# Nanobody edits against a bacterial MaoC-like protein

Target, MaoC-like protein: MRHYSYESLEPGMKESFQRTVTEEMMELFYRISGDNNPMHMEGGIAKSKGFSGRLVYGMLTASFYSTLVGVYLPGEKCILQELDTSFHKPVYIGDQLLITGTVREKDELFRRVRISAVIRNQRGERVSKAAITVGFYE

Starting nanobody, numbered sequentially: EVQLVESGGGLVQPGRSLTLSCAASGSISSTDLLGWYRQAPGKQRELVAAITSSITMYADSVKGRFTISRDNAKNSIYLQMNSLRPEDTALYYCARLGTGPYDEDYWGQGTQVTVSS

Modelled complex:
Amino acid sequence: MRHYSYESLEPGMKESFQRTVTEEMMELFYRISGDNNPMHMEGGIAKSKGFSGRLVYGMLTASFYSTLVGVYLPGEKCILQELDTSFHKPVYIGDQLLITGTVREKDELFRRVRISAVIRNQRGERVSKAAITVGFYE
Amino acid sequence: EVQLVESGGGLVQPGRSLTLSCAASGSISSTDLLGWYRQAPGKQRELVAAITSSITMYADSVKGRFTISRDNAKNSIYLQMNSLRPEDTALYYCARLGTGPYDEDYWGQGTQVTVSS
């Protein structure tokens, strides 16, 4: 758990972490979201549509941006205010994802920090990109 | 712009060791995301190891056997490969990975590692 204060953050600061997508994560995400689209289900339609297996939910992949800001950059002291994300490549169960965030700018008037983020798979491909705004209490 | 040149590949017997080196021709920051990837014939490229100022990461298949390191003064990164196995046979690439959505990635040309008895 990181503890960067608003004052300690500077443009160019970076944090990274790794997550492997598991079947358990897929089941948990289904249970919390209710998203039963056949594209994501065992025995569903993903293979008939040309994919190698069930697709990982885009929003499950995006949930790691919550970990990025809440745990790593800046960590404990912030609140996620905005997330703008896009998805560029399919993610599959077993993929090793590398999540990297970079501080881009600080808004002194509102004590907000803008972070750009990228999620890469084990082939080095960008599967998701994000622009994130975090605020600070105090 | 960064150019990356790998060296240290070769033919080795199973159980032996190799050290790969990667020299960068441009500036690399202590906060850059640097990595080694590999591609075996007929397979897709995969992560081997990556390093930043705060973490190191390894593919599960190499954890405990391979070590990534960097020397900022020499503008270089290294991959120490111990206990080599035939399945480690691949073309090994050094990479500087962009940390932003549109930042450039830089890849070396690769150095061949062949593990065979």
């Amino acid at each position: 758990m990181r503890h960067y204060s608003y004052e300690s953050l500077e443009p160019g600061m970076k944090e990274s972490f790794q997550r492997t997508v598991t079947e358990e994560m897929m089941e948990l995400f289904y249970r919390i979201s209710g998203d039963n689209n056949p594209m994501h289900m065992e025995g569903g339609i993903a293979k008939s549509k040309g994919f190698s297996g069930r697709l990982v939910y885009g929003m499950l992949t995006a949930s790691f941006y919550s970990t990025l800001v809440g745990v790593y950059l800046p960590g404990e002291k912030c609140i996620l205010q905005e997330l703008d994300t896009s998805f560029h490549k399919p993610v599959y169960i077993g993929d090793q994802l590398l999540i990297t965030g970079t501080v881009r700018e600080k808004d002194e008037l509102f004590r907000r920090v803008r972070i750009s983020a990228v999620i890469r798979n084990q082939r080095g491909e960008r599967v998701s990109k994000a622009a994130i705004t975090v605020g600070f209490y105090e | 712009e960064v150019q990356l040149v790998e060296s240290g590949g070769g033919l080795v017997q199973p159980g032996r060791s190799l050290t790969l080196s990667c020299a960068a021709s441009g500036s690399i920051s202590s906060t850059d995301l640097l990595g080694w990837y590999r591609q075996a014939p007929g397979k897709q490229r995969e992560l081997v190891a990556a390093i930043t100022s705060s973490i190191t990461m390894y593919a599960d298949s190499v954890k405990g056997r391979f070590t990534i390191s960097r020397d900022n003064a020499k503008n270089s990164i290294y991959l120490q490969m111990n206990s080599l196995r035939p399945e480690d046979t691949a073309l090994y690439y050094c990479a500087r990975l962009g940390t932003g959505p549109y930042d450039e990635d830089y890849w070396g040309q690769g150095t061949q590692v062949t593990v065979s008895s």

All structures and binding changes here are computed predictions, unconfirmed by measurement.

## Threonine 99 to glutamate, aspartate 103 to phenylalanine

Problem: How does this CDR3 mutant compare with its parent, the starting nanobody?

Solution: It ranks far worse and, like any losing mutant, is dropped. The parent's Thr99 touches target Lys14 and Thr100 and hydrogen-bonds to target Thr102. Its Asp103 forms a salt bridge with target Arg104, which phenylalanine cannot do. The mutant has no reliable placement, so the cause is uncertain.

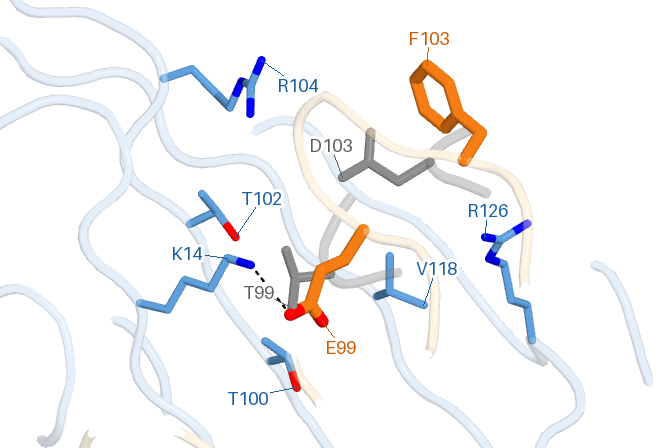
Threonine 99 to glutamate and aspartate 103 to phenylalanine, old side chains gray and new orange, with target Lys14, Thr102 and Arg104 in blue. Here and below, any dashes link polar atoms that lie close in one sampled model; only those that persist from model to model count as bonds in the text.

## Leucine 33 to isoleucine, glycine 98 to aspartate

Problem: What follows from these CDR1 and CDR3 edits?

Solution: The mutant ranks worse. Ile33 still meets target Leu98, and Asp98 keeps the backbone hydrogen bond to target Arg120 while adding target Arg126. However, binder Thr99 leaves target Lys14 and binder Asp103 loses its salt bridge, suggesting that the loop shifts.

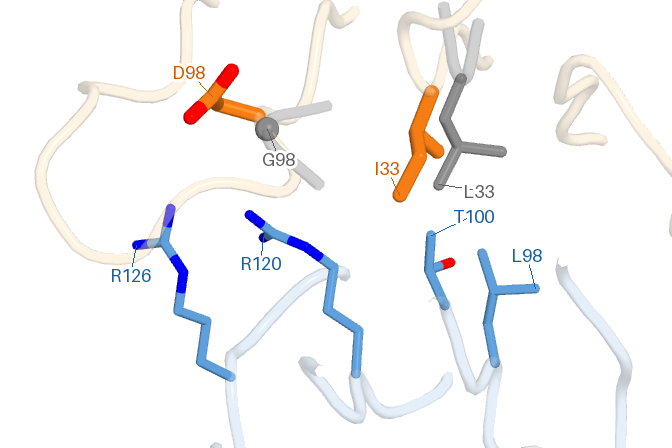
Leucine 33 to isoleucine and glycine 98 to aspartate, near target Leu98, Arg120 and Arg126.

## Threonine 31 to asparagine, methionine 57 to arginine

Problem: Do a CDR1 amide and a CDR2 charge help?

Solution: Together they rank far worse. Binder Thr31 only grazes target Lys14, whereas binder Met57 rests on target Gln18 and Leu98. Charge beside that leucine may be costly, but no dependable model of the complex emerges.

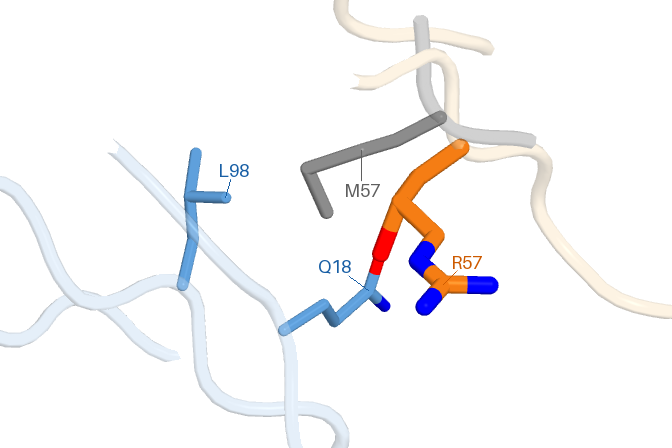
Methionine 57 to arginine, beside target Gln18 and Leu98.

## Tyrosine 102 to glycine, aspartate 105 to tryptophan

Problem: What if CDR3 loses one aromatic residue and gains another?

Solution: It ranks far worse, and its placement is unresolved. Binder Tyr102 hardly reaches target Lys129, but binder Asp105 pairs with target Arg120 and Arg126. Losing that negative charge is the likelier cause.

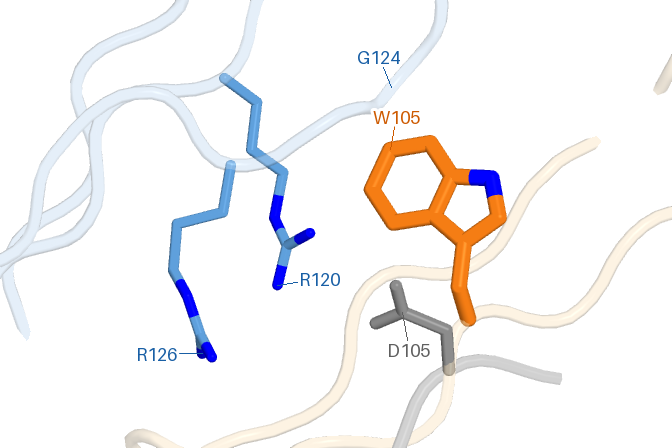
Aspartate 105 to tryptophan, near target Arg120 and Arg126.

## Threonine 52 to leucine, glycine 100 to glutamate

Problem: How do larger side chains fare in CDR2 and CDR3?

Solution: This mutant ranks better and becomes the parent. Where Thr52 skims target Ser16, Leu52 lies across target Lys14, Glu15 and Ser16. Glu100 retains glycine's backbone bond to target Arg126 and adds hydrogen bonds to target Thr102 and Ser116, whose hydroxyls suit a carboxylate. The gains apparently outweigh losing binder Ser54's hydrogen bond to target Glu15 and binder Asp103's salt bridge.

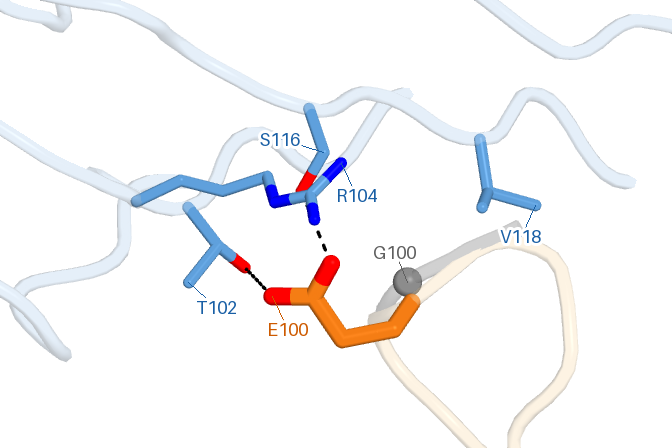
Glycine 100 to glutamate, near target Thr102, Arg104 and Ser116.

## Alanine 59 to threonine, glycine 98 to aspartate

Problem: Does added polarity suit these CDR2 and CDR3 sites?

Solution: The pair ranks far worse. Thr59 turns a faint contact with target Gln96 into a hydrogen bond, but Asp98 loses the backbone bond to target Arg120, and binder Glu100 and Pro101 shed contacts. Both mutants carrying Asp98 disturb their neighbours, so glycine may permit a needed loop shape.

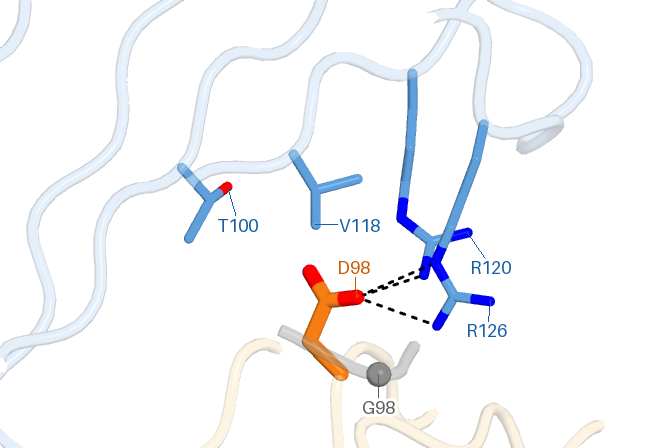
Glycine 98 to aspartate, beside target Arg120 and Arg126.

## Leucine 52 to isoleucine, proline 101 to alanine

Problem: Do these nonpolar swaps in CDR2 and CDR3 matter?

Solution: They rank far worse. Of leucine's partners, Ile52 keeps only target Ser16. Pro101 sits against target Val118 and Lys129, with backbone bonds to target Arg126 and Lys129, while alanine scarcely reaches them. Lost packing and loop stiffness may both contribute.

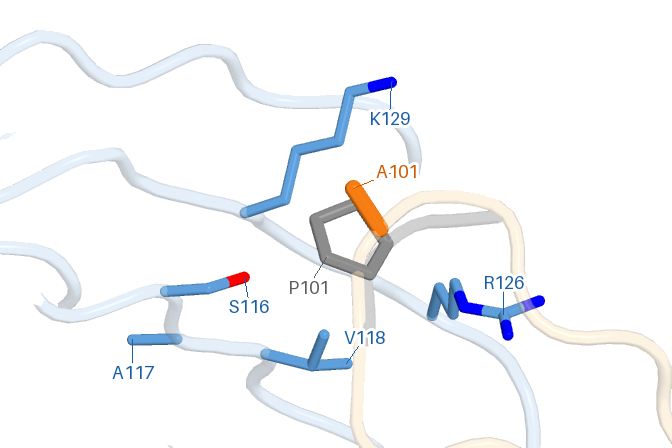
Proline 101 to alanine, near target Val118, Arg126 and Lys129.

## Isoleucine 55 to phenylalanine, tyrosine 102 to arginine

Problem: What do a CDR2 ring and a CDR3 charge bring?

Solution: The mutant ranks better, and both edits carry forward. Ile55 only brushes the surface, but Phe55 settles against target Ser16, Phe17 and Leu98. Binder Arg102 replaces a marginal contact and sits near target Arg104, a like charge. The ring's hydrophobic packing is the more plausible benefit, though neither edit is tested alone.

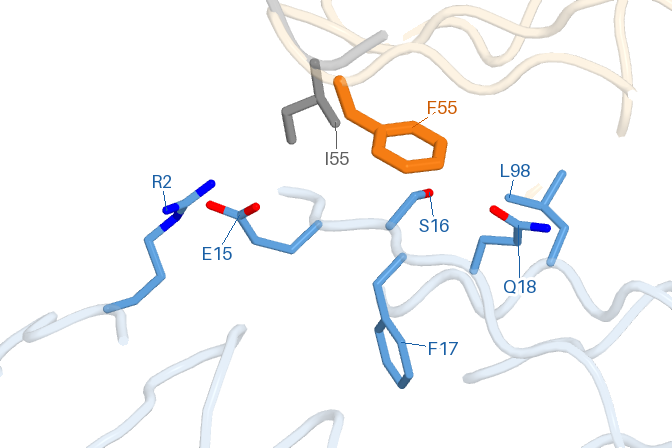
Isoleucine 55 to phenylalanine, beside target Ser16, Phe17 and Leu98.

## Phenylalanine 55 to histidine, threonine 99 to aspartate

Problem: How does making these CDR2 and CDR3 positions more polar turn out?

Solution: It ranks worse. Asp99 trades packing for salt bridges with target Lys14 and Arg104. His55 hydrogen-bonds to target Arg2 but leaves the hydrophobic patch, and binder Leu33 loses target Leu98. The polar gains seem not to repay the lost packing.

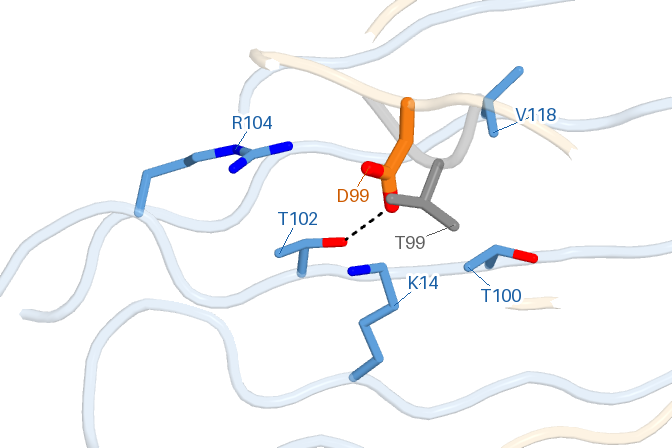
Threonine 99 to aspartate, near target Lys14, Thr102 and Arg104.

## Alanine 59 to leucine, threonine 99 to tyrosine

Problem: What does extra bulk do at these CDR2 and CDR3 sites?

Solution: The result ranks far worse. The parent's Ala59 just reaches target Gln96, while its Thr99 fits against target Lys14 and Thr100. Crowding is possible, but there is no trustworthy structure to check.

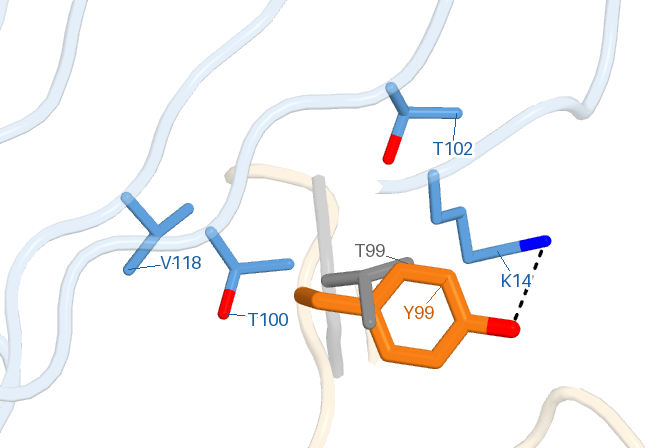
Threonine 99 to tyrosine, beside target Lys14 and Thr100.

## Methionine 57 to arginine, glutamate 100 to serine

Problem: What if CDR2 gains a base and CDR3 loses an acid?

Solution: The mutant ranks far worse. Arg57 hydrogen-bonds to target Gln18 and Gln96 but abandons target Leu98. Ser100 hydrogen-bonds to target Arg104 and Ser116, giving up glutamate's salt bridge to that arginine and its packing against target Thr102. Hydrogen bonds appear to be poor substitutes here.

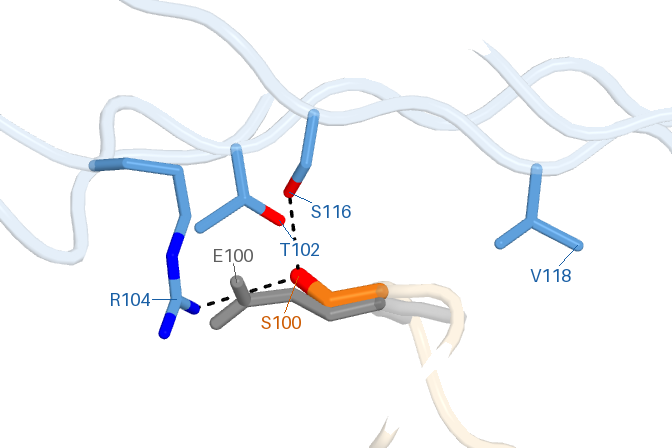
Glutamate 100 to serine, near target Thr102, Arg104 and Ser116.

## Alanine 50 to methionine, leucine 97 to glutamine

Problem: Where do a longer CDR2 residue and a CDR3 amide rank?

Solution: Far worse than the parent. Met50 reaches target Leu98 more fully than alanine, and Gln97, like leucine, lies against target Arg120. Binder Leu52 and Glu100 lose some packing, but the contacts do not explain so large a drop.

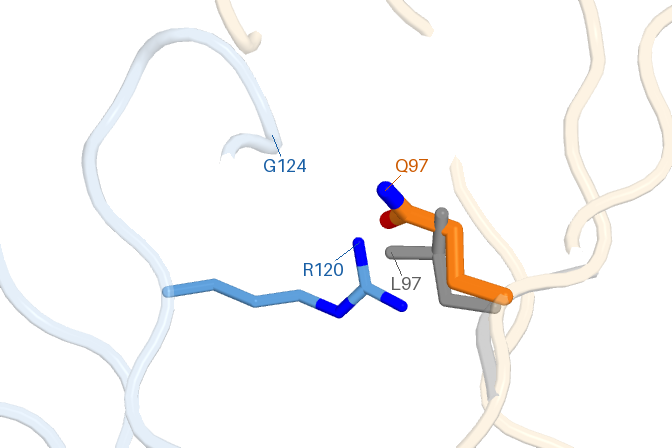
Leucine 97 to glutamine, beside target Arg120 and Gly124.

## Threonine 99 to serine, aspartate 105 to asparagine

Problem: How does CDR3 respond to closely related residues?

Solution: This mutant ranks far worse. Ser99, lacking threonine's methyl, keeps target Lys14 but loses target Thr100. Neutral Asn105 bonds to target Gly124's backbone instead of pairing with target Arg120 and Arg126. As with tryptophan there, the missing charge is the main suspect.

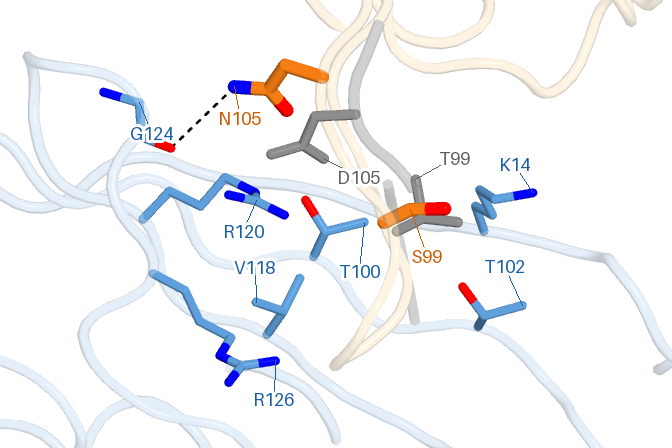
Threonine 99 to serine and aspartate 105 to asparagine, near target Lys14, Arg120 and Arg126.

## Threonine 31 to asparagine, glutamate 104 to arginine

Problem: What comes of editing peripheral CDR1 and CDR3 positions?

Solution: The pair ranks better and is kept. Asn31 reaches further than threonine, hydrogen-bonding to target Gly12's backbone and resting on target Lys14, to which binder Thr99 now also bonds. Binder position 104 only grazes target Arg126 either way. The earlier loss involving Asn31 therefore probably reflects Arg57.

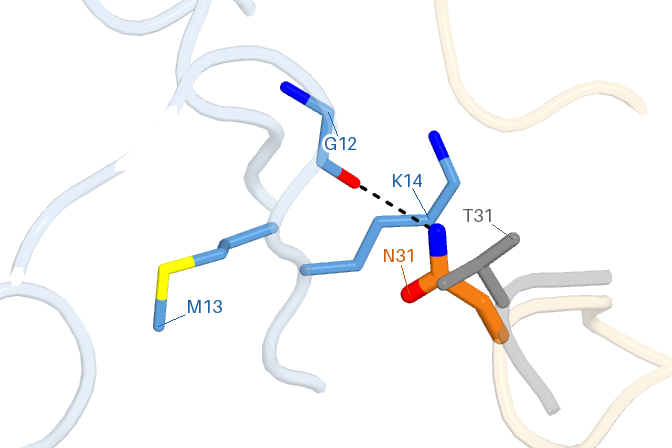
Threonine 31 to asparagine, beside target Gly12 and Lys14.

## Phenylalanine 55 to glutamine, arginine 102 to phenylalanine

Problem: What if CDR2 gives up a ring and CDR3 gains one?

Solution: The mutant ranks worse, so the parent stays. Gln55, like histidine before it, exchanges the hydrophobic patch for a hydrogen bond to target Arg2. Binder Phe102 remains as peripheral as arginine and probably offers little compensation.

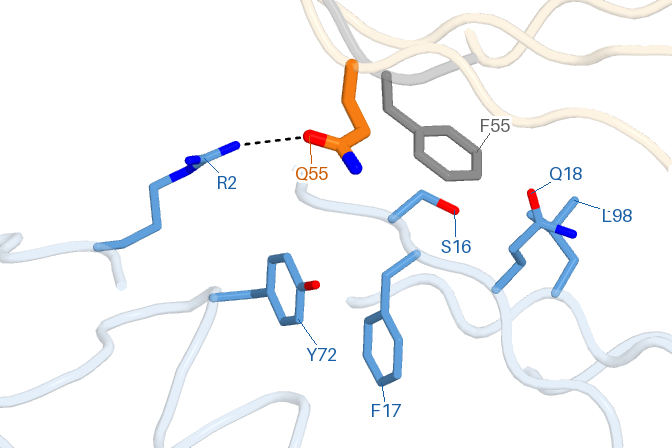
Phenylalanine 55 to glutamine, near target Arg2, Phe17 and Leu98.

## What this target wants

The best design carries Asn31, Leu52, Phe55, Glu100, Arg102 and Arg104, and ranks far better than the start in predicted binding.

Final nanobody: EVQLVESGGGLVQPGRSLTLSCAASGSISSNDLLGWYRQAPGKQRELVAAILSSFTMYADSVKGRFTISRDNAKNSIYLQMNSLRPEDTALYYCARLGTEPRDRDYWGQGTQVTVSS

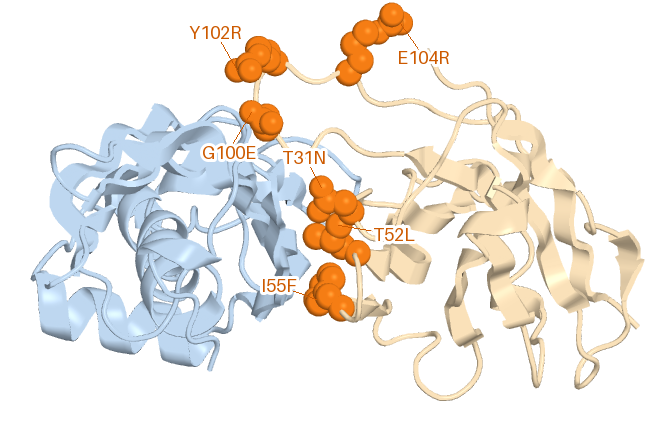
The final complex, target pale blue and binder pale orange, with side chains that differ from the start as orange spheres.

The predictions favor hydrophobic binder residues over the target's strands: Leu52 along target Lys14 to Ser16, Phe55 against target Phe17, and Leu33 and Met57 against target Leu98. At the edge, binder Asn31 supplies an amide for the target's backbone.

In CDR3 they favor acids facing arginines, with Glu100 at target Arg104 and Asp105 at target Arg120 and Arg126. Binder Gly98, Thr99 and Pro101 appear to keep this loop closely fitted, while framework Tyr37, Gln44, Arg45 and Leu47 hold the target's Gln122 to Gly124 loop.

Although paired edits leave individual effects uncertain, the predictions disfavor polar replacements at binder positions 55 and 57, removing the acid at 100 or 105, and replacing Gly98 or Pro101. A new hydrogen bond is not enough to expect improvement when it costs packing or a salt bridge.